Fitting a nanobody to a helix-turn-helix regulator

How can one small protein match both a helical face, where oily and charged side chains lie together, and an extended tail whose backbone offers hydrogen bonds? That is the problem posed by this site on a helix-turn-helix transcriptional regulator from Enterobacteriaceae. Every structure and binding effect described here is computed, and none has been measured at the bench.

The target sequence: MDSYKIAYLLSRIHEIEPLVYSLSVSTDITFTEKIKKIIESDLSRNWKLMDLRDILHMSEVSIRKKLEKENNNFNALVLDIRMHHAAKMITSTEKHINSIAYDVGYTSTSYFIRNFKSYFGITPKQFSLKVKRNN

The starting nanobody: ELQLVESGGGLVQAGGSLTVSCAASGFTLSTGNSGWSRQAPGKERELVAAIFWDGLTLYADTVKGRFTISRDNAKNTLYLQMNSLKPEDTAMYYCAKYVARGNIAVNYWGQGTQVTVSG

This is the structural model for those sequences.
Amino acid sequence: MDSYKIAYLLSRIHEIEPLVYSLSVSTDITFTEKIKKIIESDLSRNWKLMDLRDILHMSEVSIRKKLEKENNNFNALVLDIRMHHAAKMITSTEKHINSIAYDVGYTSTSYFIRNFKSYFGITPKQFSLKVKRNN
Amino acid sequence: ELQLVESGGGLVQAGGSLTVSCAASGFTLSTGNSGWSRQAPGKERELVAAIFWDGLTLYADTVKGRFTISRDNAKNTLYLQMNSLKPEDTAMYYCAKYVARGNIAVNYWGQGTQVTVSG
């Protein structure tokens, strides 16, 4: 097992509460952007709506309604974040696909590959061979 | 209701340029990921370009350096500028929104716009 990953995960857990406070006092970002930052602070976590309820001190209904006003929903947002970071990792690192799947919150590499292919239209392997970043 | 309406396709000579666009309604392009795919007759649909909410862009090897994806957030519209077009770029071009259904990712796309490149 990769010890730097354990240290990385522990450090991100300890950083959540200051991030949440900073986001809660900001008026310059959307509610969707606040949720994205929270999820990205612990990307490998199996995020549930009740986690946001507990972190934000808001009901799950209120969270859903605020996201709906911005034409979003929780499951779609988590999927977008996972696929975004997976694509970045594939193009910028030499990590194995199963490590990338775990790092973006999947417990099954096969589910990750299926979702990635559904999302991008090609497998993670094809993506690594055929797609280049342009930033 | 989610809608994606592609336009701007047409006939163009090899070496020419063309811009296709995709007007989106029922969702906000800037808060998610979107892209362009294409399908030539008898071939599988392939990724052409993607743009993420943070502005990161990705391109298929076959189009990098020739095609540019961009997004106008005020118009909620996605663009693909295609330069130095080749006959092999001939295809139906689809704007795609990547969505979740439950925990499963699915592509949602419009009816497409035909791009035909003659030699």

Numbering runs sequentially along each chain and follows no antibody scheme. The nanobody's binding loops, CDR1, CDR2 and CDR3, meet the helices, while the end of CDR2 and the adjoining framework follow the target's tail from Lys130 to Asn134. All mutations are in the binder, and each round starts from the best design so far.

Problem 1. In CDR2, Thr57 shares a backbone hydrogen bond with target Asn134. What does removing a methyl group, Thr57Ser, do?

Solution. It is predicted to improve binding and is carried forward. Ser57 has no steady target contact in this model, while binder Leu47 now rests on target Phe127. These contacts do not clearly explain the gain.

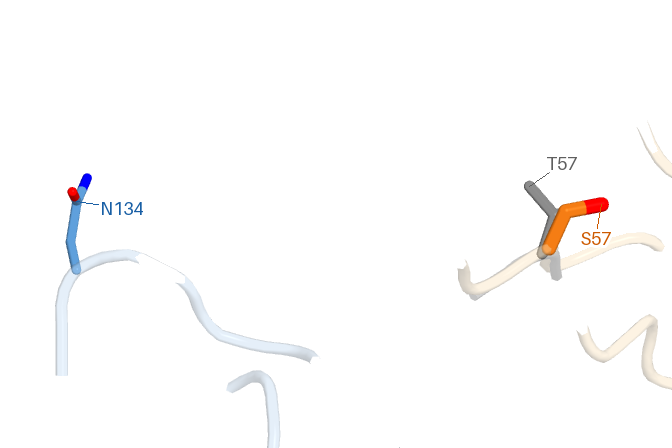
Thr57Ser beside target Asn134, with the old side chain gray, the new one orange and the target blue. Throughout, dashed lines are the polar contacts of just the one model drawn; only those that persist from model to model count as bonds in the text.

Problem 2. Gly102 and Ile104 in CDR3 only graze target Asn75 and Asn115, respectively. How does Gly102Ile + Ile104Val fare?

Solution. The calculation disfavors the pair, so it is dropped. Neither new residue holds a contact. Binder Gly26 gains a backbone hydrogen bond to target Asn71, but packing on target Leu79 and Phe127 is lost. Perhaps the loop shifts, and either mutation could be responsible.

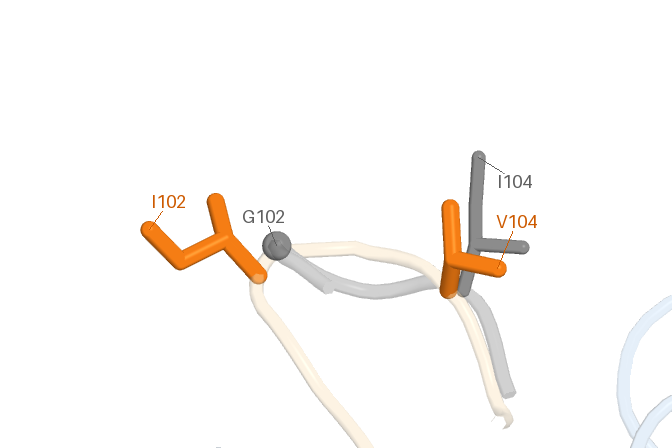
Gly102Ile + Ile104Val, with the old binder laid onto the new pose and no target residue near enough to draw.

Problem 3. Asp54 in CDR2 lies against target His84, hydrogen bonds to it and forms a salt bridge with target Lys88. What follows from Asp54Gln?

Solution. Binding is predicted to be greatly impaired, and Asp54 stays. The variant cannot be placed reliably. Glutamine is neutral and longer, so it probably sacrifices both the charge pairing and the hydrogen bond geometry.

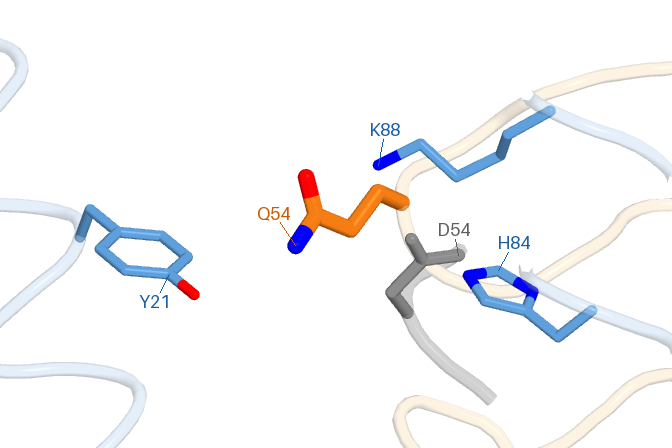
Asp54Gln with target Tyr21, His84 and Lys88.

Problem 4. Leu58 in CDR2 sits against target Phe127 and Val131. Does moving its branch point, Leu58Ile, matter?

Solution. Predicted binding is essentially unchanged, and Leu58 is retained. Isoleucine reaches the same partners, although binder Leu47 leaves target Phe127. This hydrophobic patch seems to accept either shape.

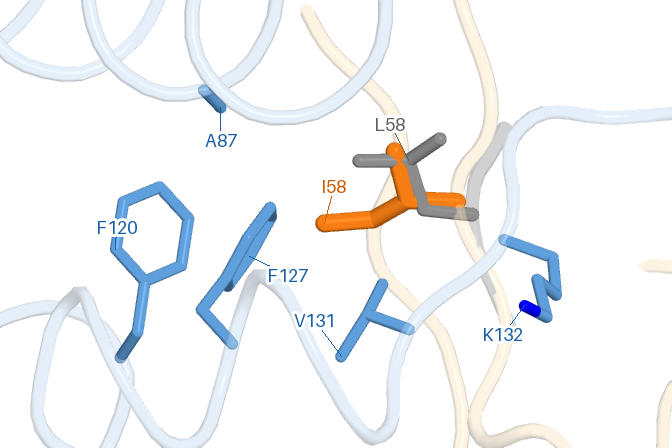
Leu58Ile among target Ala87, Phe120, Phe127, Val131 and Lys132.

Problem 5. In CDR3, Tyr98 leans on target Tyr119 and hydrogen bonds to its backbone, while Gly102 brushes target Asn75. What about Tyr98Trp + Gly102His?

Solution. This pair is strongly disfavored by the calculation and discarded. No trustworthy complex emerges. Tryptophan is bulkier than tyrosine and lacks its hydroxyl, which may spoil the fit, but the histidine could also contribute.

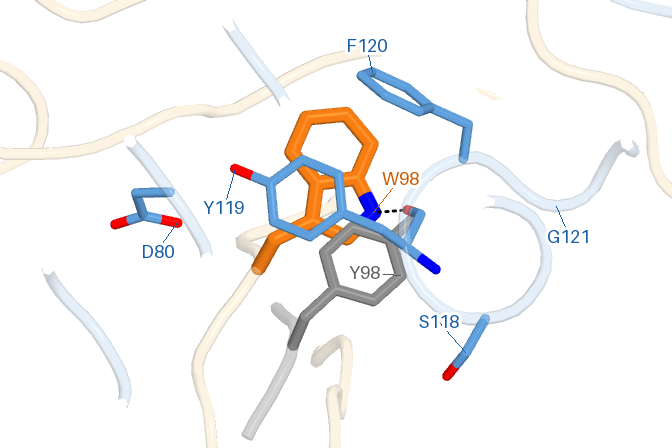
Tyr98Trp with target Asp80, Ser118, Tyr119 and Phe120.

Problem 6. Ile104 in CDR3 makes only glancing contact with target Asn115. How does an aromatic ring, Ile104Tyr, change things?

Solution. The mutation is predicted to impair binding and is set aside. The binder's placement becomes uncertain, so contacts offer no explanation. Even a lightly engaged position may be sensitive to replacement.

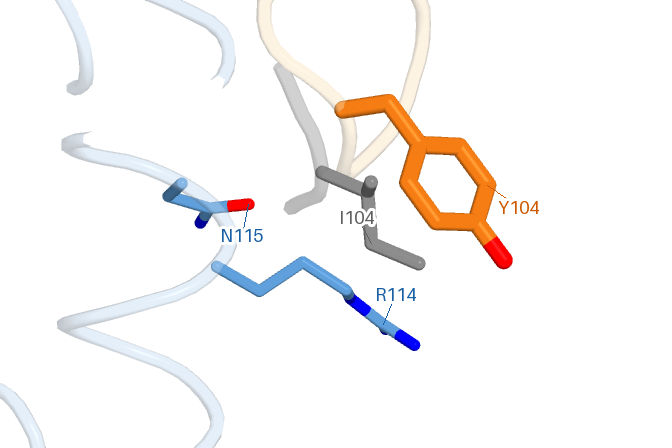
Ile104Tyr near target Arg114 and Asn115.

Problem 7. Trp53 in CDR2 nestles among target Lys36, Asp80, Ile81 and His84. What would you expect of Trp53Glu?

Solution. The calculation disfavors it heavily, and Trp53 remains. There is no dependable model of the complex. Glutamate likely gives up the broad packing surface of the indole ring while bringing negative charge near target Asp80.

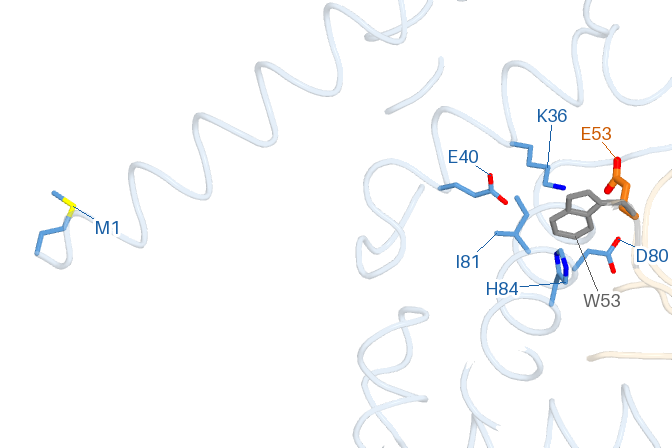
Trp53Glu among target Lys36, Glu40, Asp80, Ile81 and His84.

Problem 8. Return to Tyr98 in CDR3, with its packing and hydrogen bond to target Tyr119. What happens with Tyr98Leu?

Solution. It is predicted to impair binding severely and is rejected. No convincing arrangement is found. Leucine is hydrophobic but has neither ring nor hydroxyl, so this single mutation suggests that oiliness alone is insufficient here.

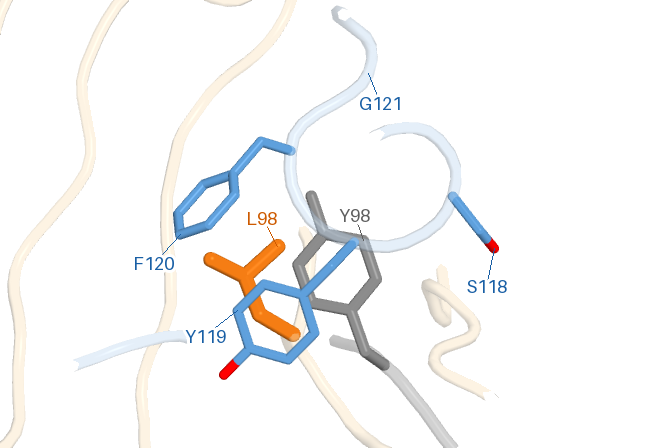
Tyr98Leu laid onto the earlier design's pose, with target Ser118, Tyr119 and Phe120.

Problem 9. Binder Trp53 spans target Lys36, Asp80, Ile81 and His84, and binder Ile104 skims target Asn115. Where does Trp53Gln + Ile104Leu lead?

Solution. The pair is disfavored by the calculation and left behind. Gln53 merely brushes target Glu33 and Lys36, and Leu104 just reaches target Leu79. Binder Thr31 loses its hydrogen bond to target Lys36, and binder Ala105 leaves target Leu79. Lost indole packing is a plausible cause, though the mutations are not separated.

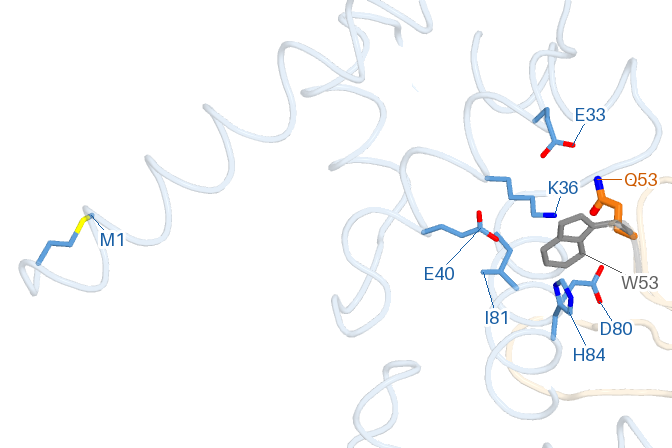
Trp53Gln with target Glu33, Lys36, Asp80, Ile81 and His84.

Problem 10. Phe27 in CDR1 hardly meets target Asn71, while Asp54 in CDR2 engages target His84 and Lys88. What is the effect of Phe27Tyr + Asp54Glu?

Solution. Together they are predicted to impair binding greatly, and neither is kept. The complex is too uncertain to interpret. Glutamate preserves the charge, so its extra length may be the trouble, but an effect of Tyr27 cannot be excluded.

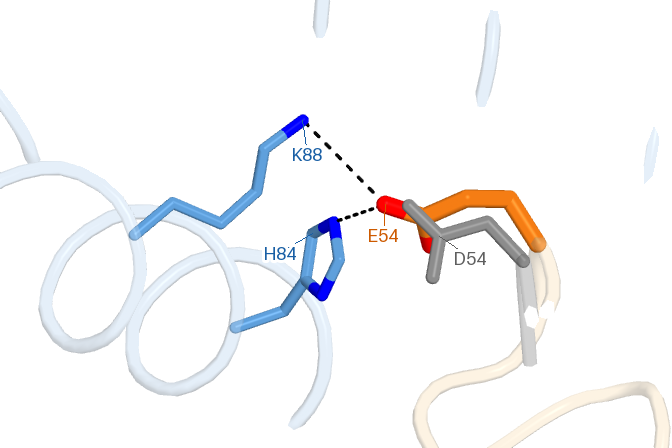
Asp54Glu beside target His84 and Lys88.

Problem 11. In the best design so far, CDR2's Leu56 has no steady partner, and its Tyr59 only grazes target Lys130 and Val131. How does Leu56Phe + Tyr59Arg compare?

Solution. The calculation favors it, and both mutations are carried forward. Phe56 lies against target Lys88 and Arg133. Arg59 pairs its backbone with target Lys132 and packs against that residue and target Asn134. Binder Ser57 and Leu58 gain contacts with target Asn134 and Thr91, respectively, while some others lapse, including binder Asn33's hydrogen bond to target Asp80. An aromatic face suits long cationic side chains, and the tail may be held more closely, but neither mutation earns the credit alone.

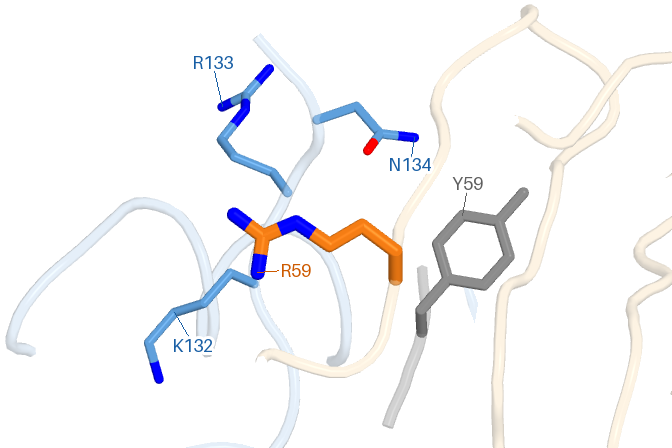
Tyr59Arg alongside target Lys132, Arg133 and Asn134.

Problem 12. In CDR2, Asp54 bonds to target His84 and Lys88, and Arg59 lies along target Lys132 and Asn134. What does Asp54Gly + Arg59Tyr do?

Solution. Strongly disfavored by the calculation, the pair is dropped. It yields no reliable placement. Losing the carboxylate is a likely cause, given round 3, although restoring Tyr59 may also cost something.

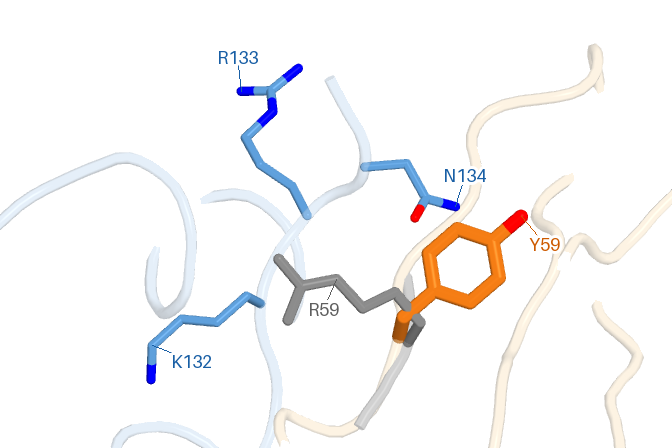
Arg59Tyr laid onto the earlier design's pose, with target Lys132, Arg133 and Asn134.

Problem 13. Ala100 in CDR3 touches target Ala76 and Leu79. How does a larger hydrophobic side chain, Ala100Ile, fare?

Solution. It is predicted to impair binding sharply, so alanine stays. The binding arrangement is left unresolved. Presumably a methyl group fits against this helix where a branched side chain crowds it.

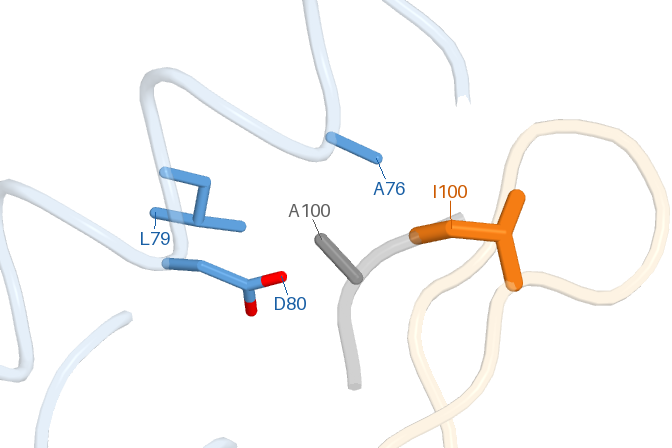
Ala100Ile laid onto the earlier design's pose, with target Ala76, Leu79 and Asp80.

Problem 14. Next door in CDR3, Val99 lightly touches target Asp80 and Tyr119. What comes of removing its side chain with Val99Gly?

Solution. Binding is predicted to improve, making this the best design so far. Gly99 itself scarcely meets the target, but the backbones of binder Asn103 and Ala105 gain hydrogen bonds to target Asn115, and binder Asn33 regains its bond to target Asp80. Glycine's small size and backbone freedom may let the loop settle.

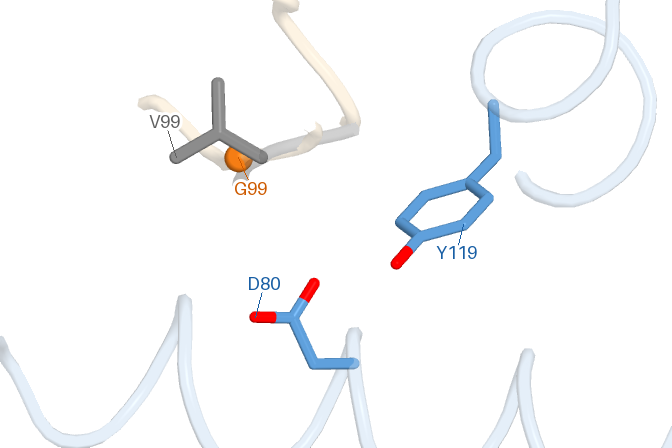
Val99Gly near target Asp80 and Tyr119.

Problem 15. In CDR2, Phe56 rests on target Lys88 and Arg133, and Arg59 on target Lys132 and Asn134. What if both become tyrosine, Phe56Tyr + Arg59Tyr?

Solution. The calculation strongly disfavors this, and it is not adopted. Tyr56 keeps its packing and adds a hydrogen bond to target Thr91. Tyr59 keeps the backbone bond to target Lys132 but no longer packs against it, and binder Ala105 loses its bond to target Asn115. With other packing gained elsewhere, the contacts do not explain so large a penalty.

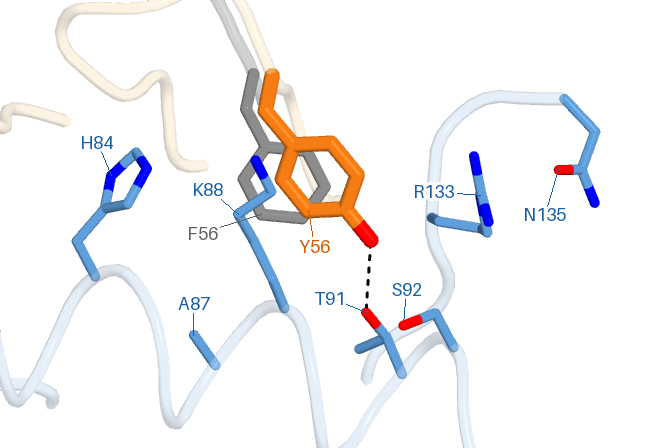
Phe56Tyr with target Lys88, Thr91 and Arg133.

Problem 16. Binder Phe56 contacts target Lys88 and Arg133, and binder Ser57 now hydrogen bonds to target Asn134 and Asn135. What does restoring the starting residues, Phe56Leu + Ser57Thr, bring?

Solution. The reversion is predicted to impair binding, so Phe56 and Ser57 stay. Leu56 keeps the same partners, and Thr57 holds target Asn134 but loses Asn135. CDR3's backbone bonds to target Asn115 also disappear. The result agrees with rounds 1 and 11 without isolating either mutation.

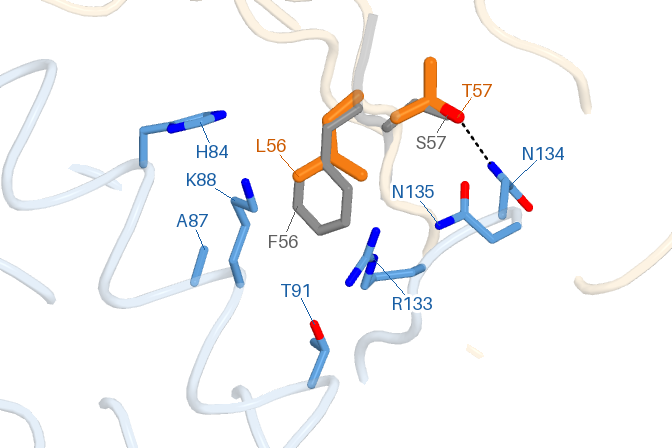
Phe56Leu + Ser57Thr with target Lys88, Arg133, Asn134 and Asn135.

Problem 17. Asn103 in CDR3 hydrogen bonds through its backbone to target Tyr111 and Asn115. What does changing its side chain, Asn103Val, do?

Solution. It is heavily disfavored by the calculation and discarded. No credible complex is obtained. Asparagine readily adopts turn conformations that valine resists, so the mutation may distort the backbone that makes those bonds.

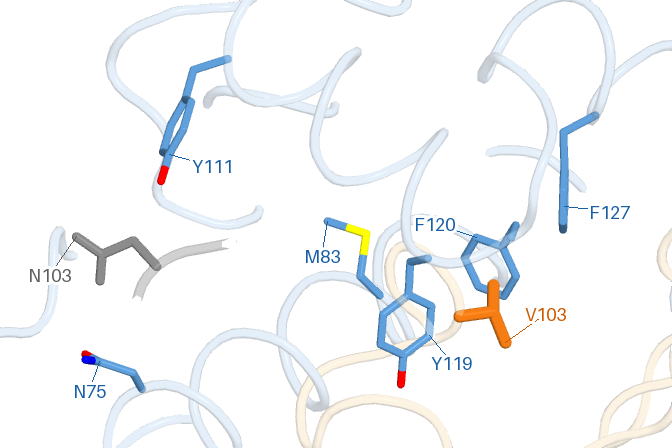
Asn103Val laid onto the earlier design's pose, with target Asn75, Tyr111 and Tyr119.

Problem 18. Ser57 in CDR2 bonds to target Asn134 through backbone and side chain, and to target Asn135 through its backbone. How does Ser57Asp fare?

Solution. It is predicted to impair binding, and serine is kept. Asp57 still bonds to target Asn134 and now packs against it, but loses target Asn135. Binder Arg59 gains a hydrogen bond to target Asn134 while giving up packing on target Lys132. As with threonine, a side chain larger than serine may seat the tail less well.

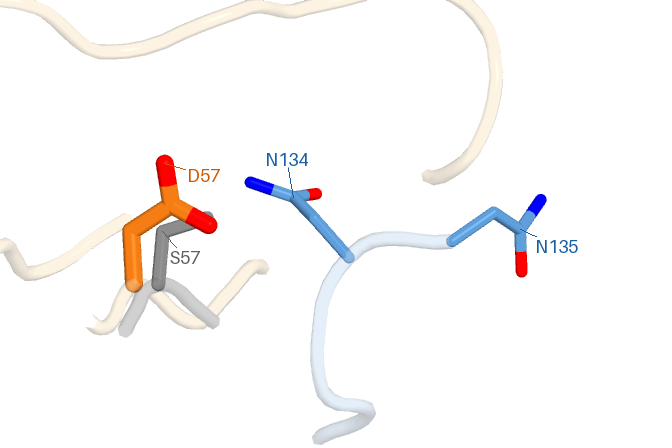
Ser57Asp beside target Asn134 and Asn135.

The best design overall comes from round 14. It carries Leu56Phe + Thr57Ser + Tyr59Arg + Val99Gly, has a confidently modelled interface and is predicted to bind far better than the starting nanobody.

Its sequence: ELQLVESGGGLVQAGGSLTVSCAASGFTLSTGNSGWSRQAPGKERELVAAIFWDGFSLRADTVKGRFTISRDNAKNTLYLQMNSLKPEDTAMYYCAKYGARGNIAVNYWGQGTQVTVSG

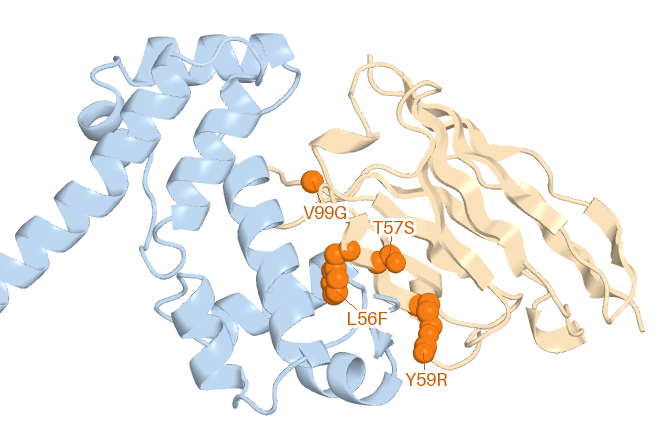
The whole final complex, with the target pale blue, the binder pale orange and side chains that differ from the start as orange spheres.

What, then, does this target want from a binder? On the helices, the predictions favor a broad aromatic ring at binder Trp53, a short acid at Asp54 facing target His84 and Lys88, and tyrosine at binder position 98 against target Tyr119. In the rest of CDR3 they favor glycine at 99, a small side chain at 100 and asparagine at 103, which probably help the loop present its backbone to target Tyr111 and Asn115. Binder Thr31, Asn33, Phe52, Asp61, Ala105 and Asn107 also contact the target, but their preferences are untested.

Along the tail, the predictions favor backbone pairing supported by binder Ser57, the combination of Phe56 and Arg59, and leucine or isoleucine at 58. They argue against polar replacements for Trp53, lengthening or neutralizing Asp54, replacing Tyr98, adding bulk at 57 or 100, and placing valine at 103 or tyrosine at 104.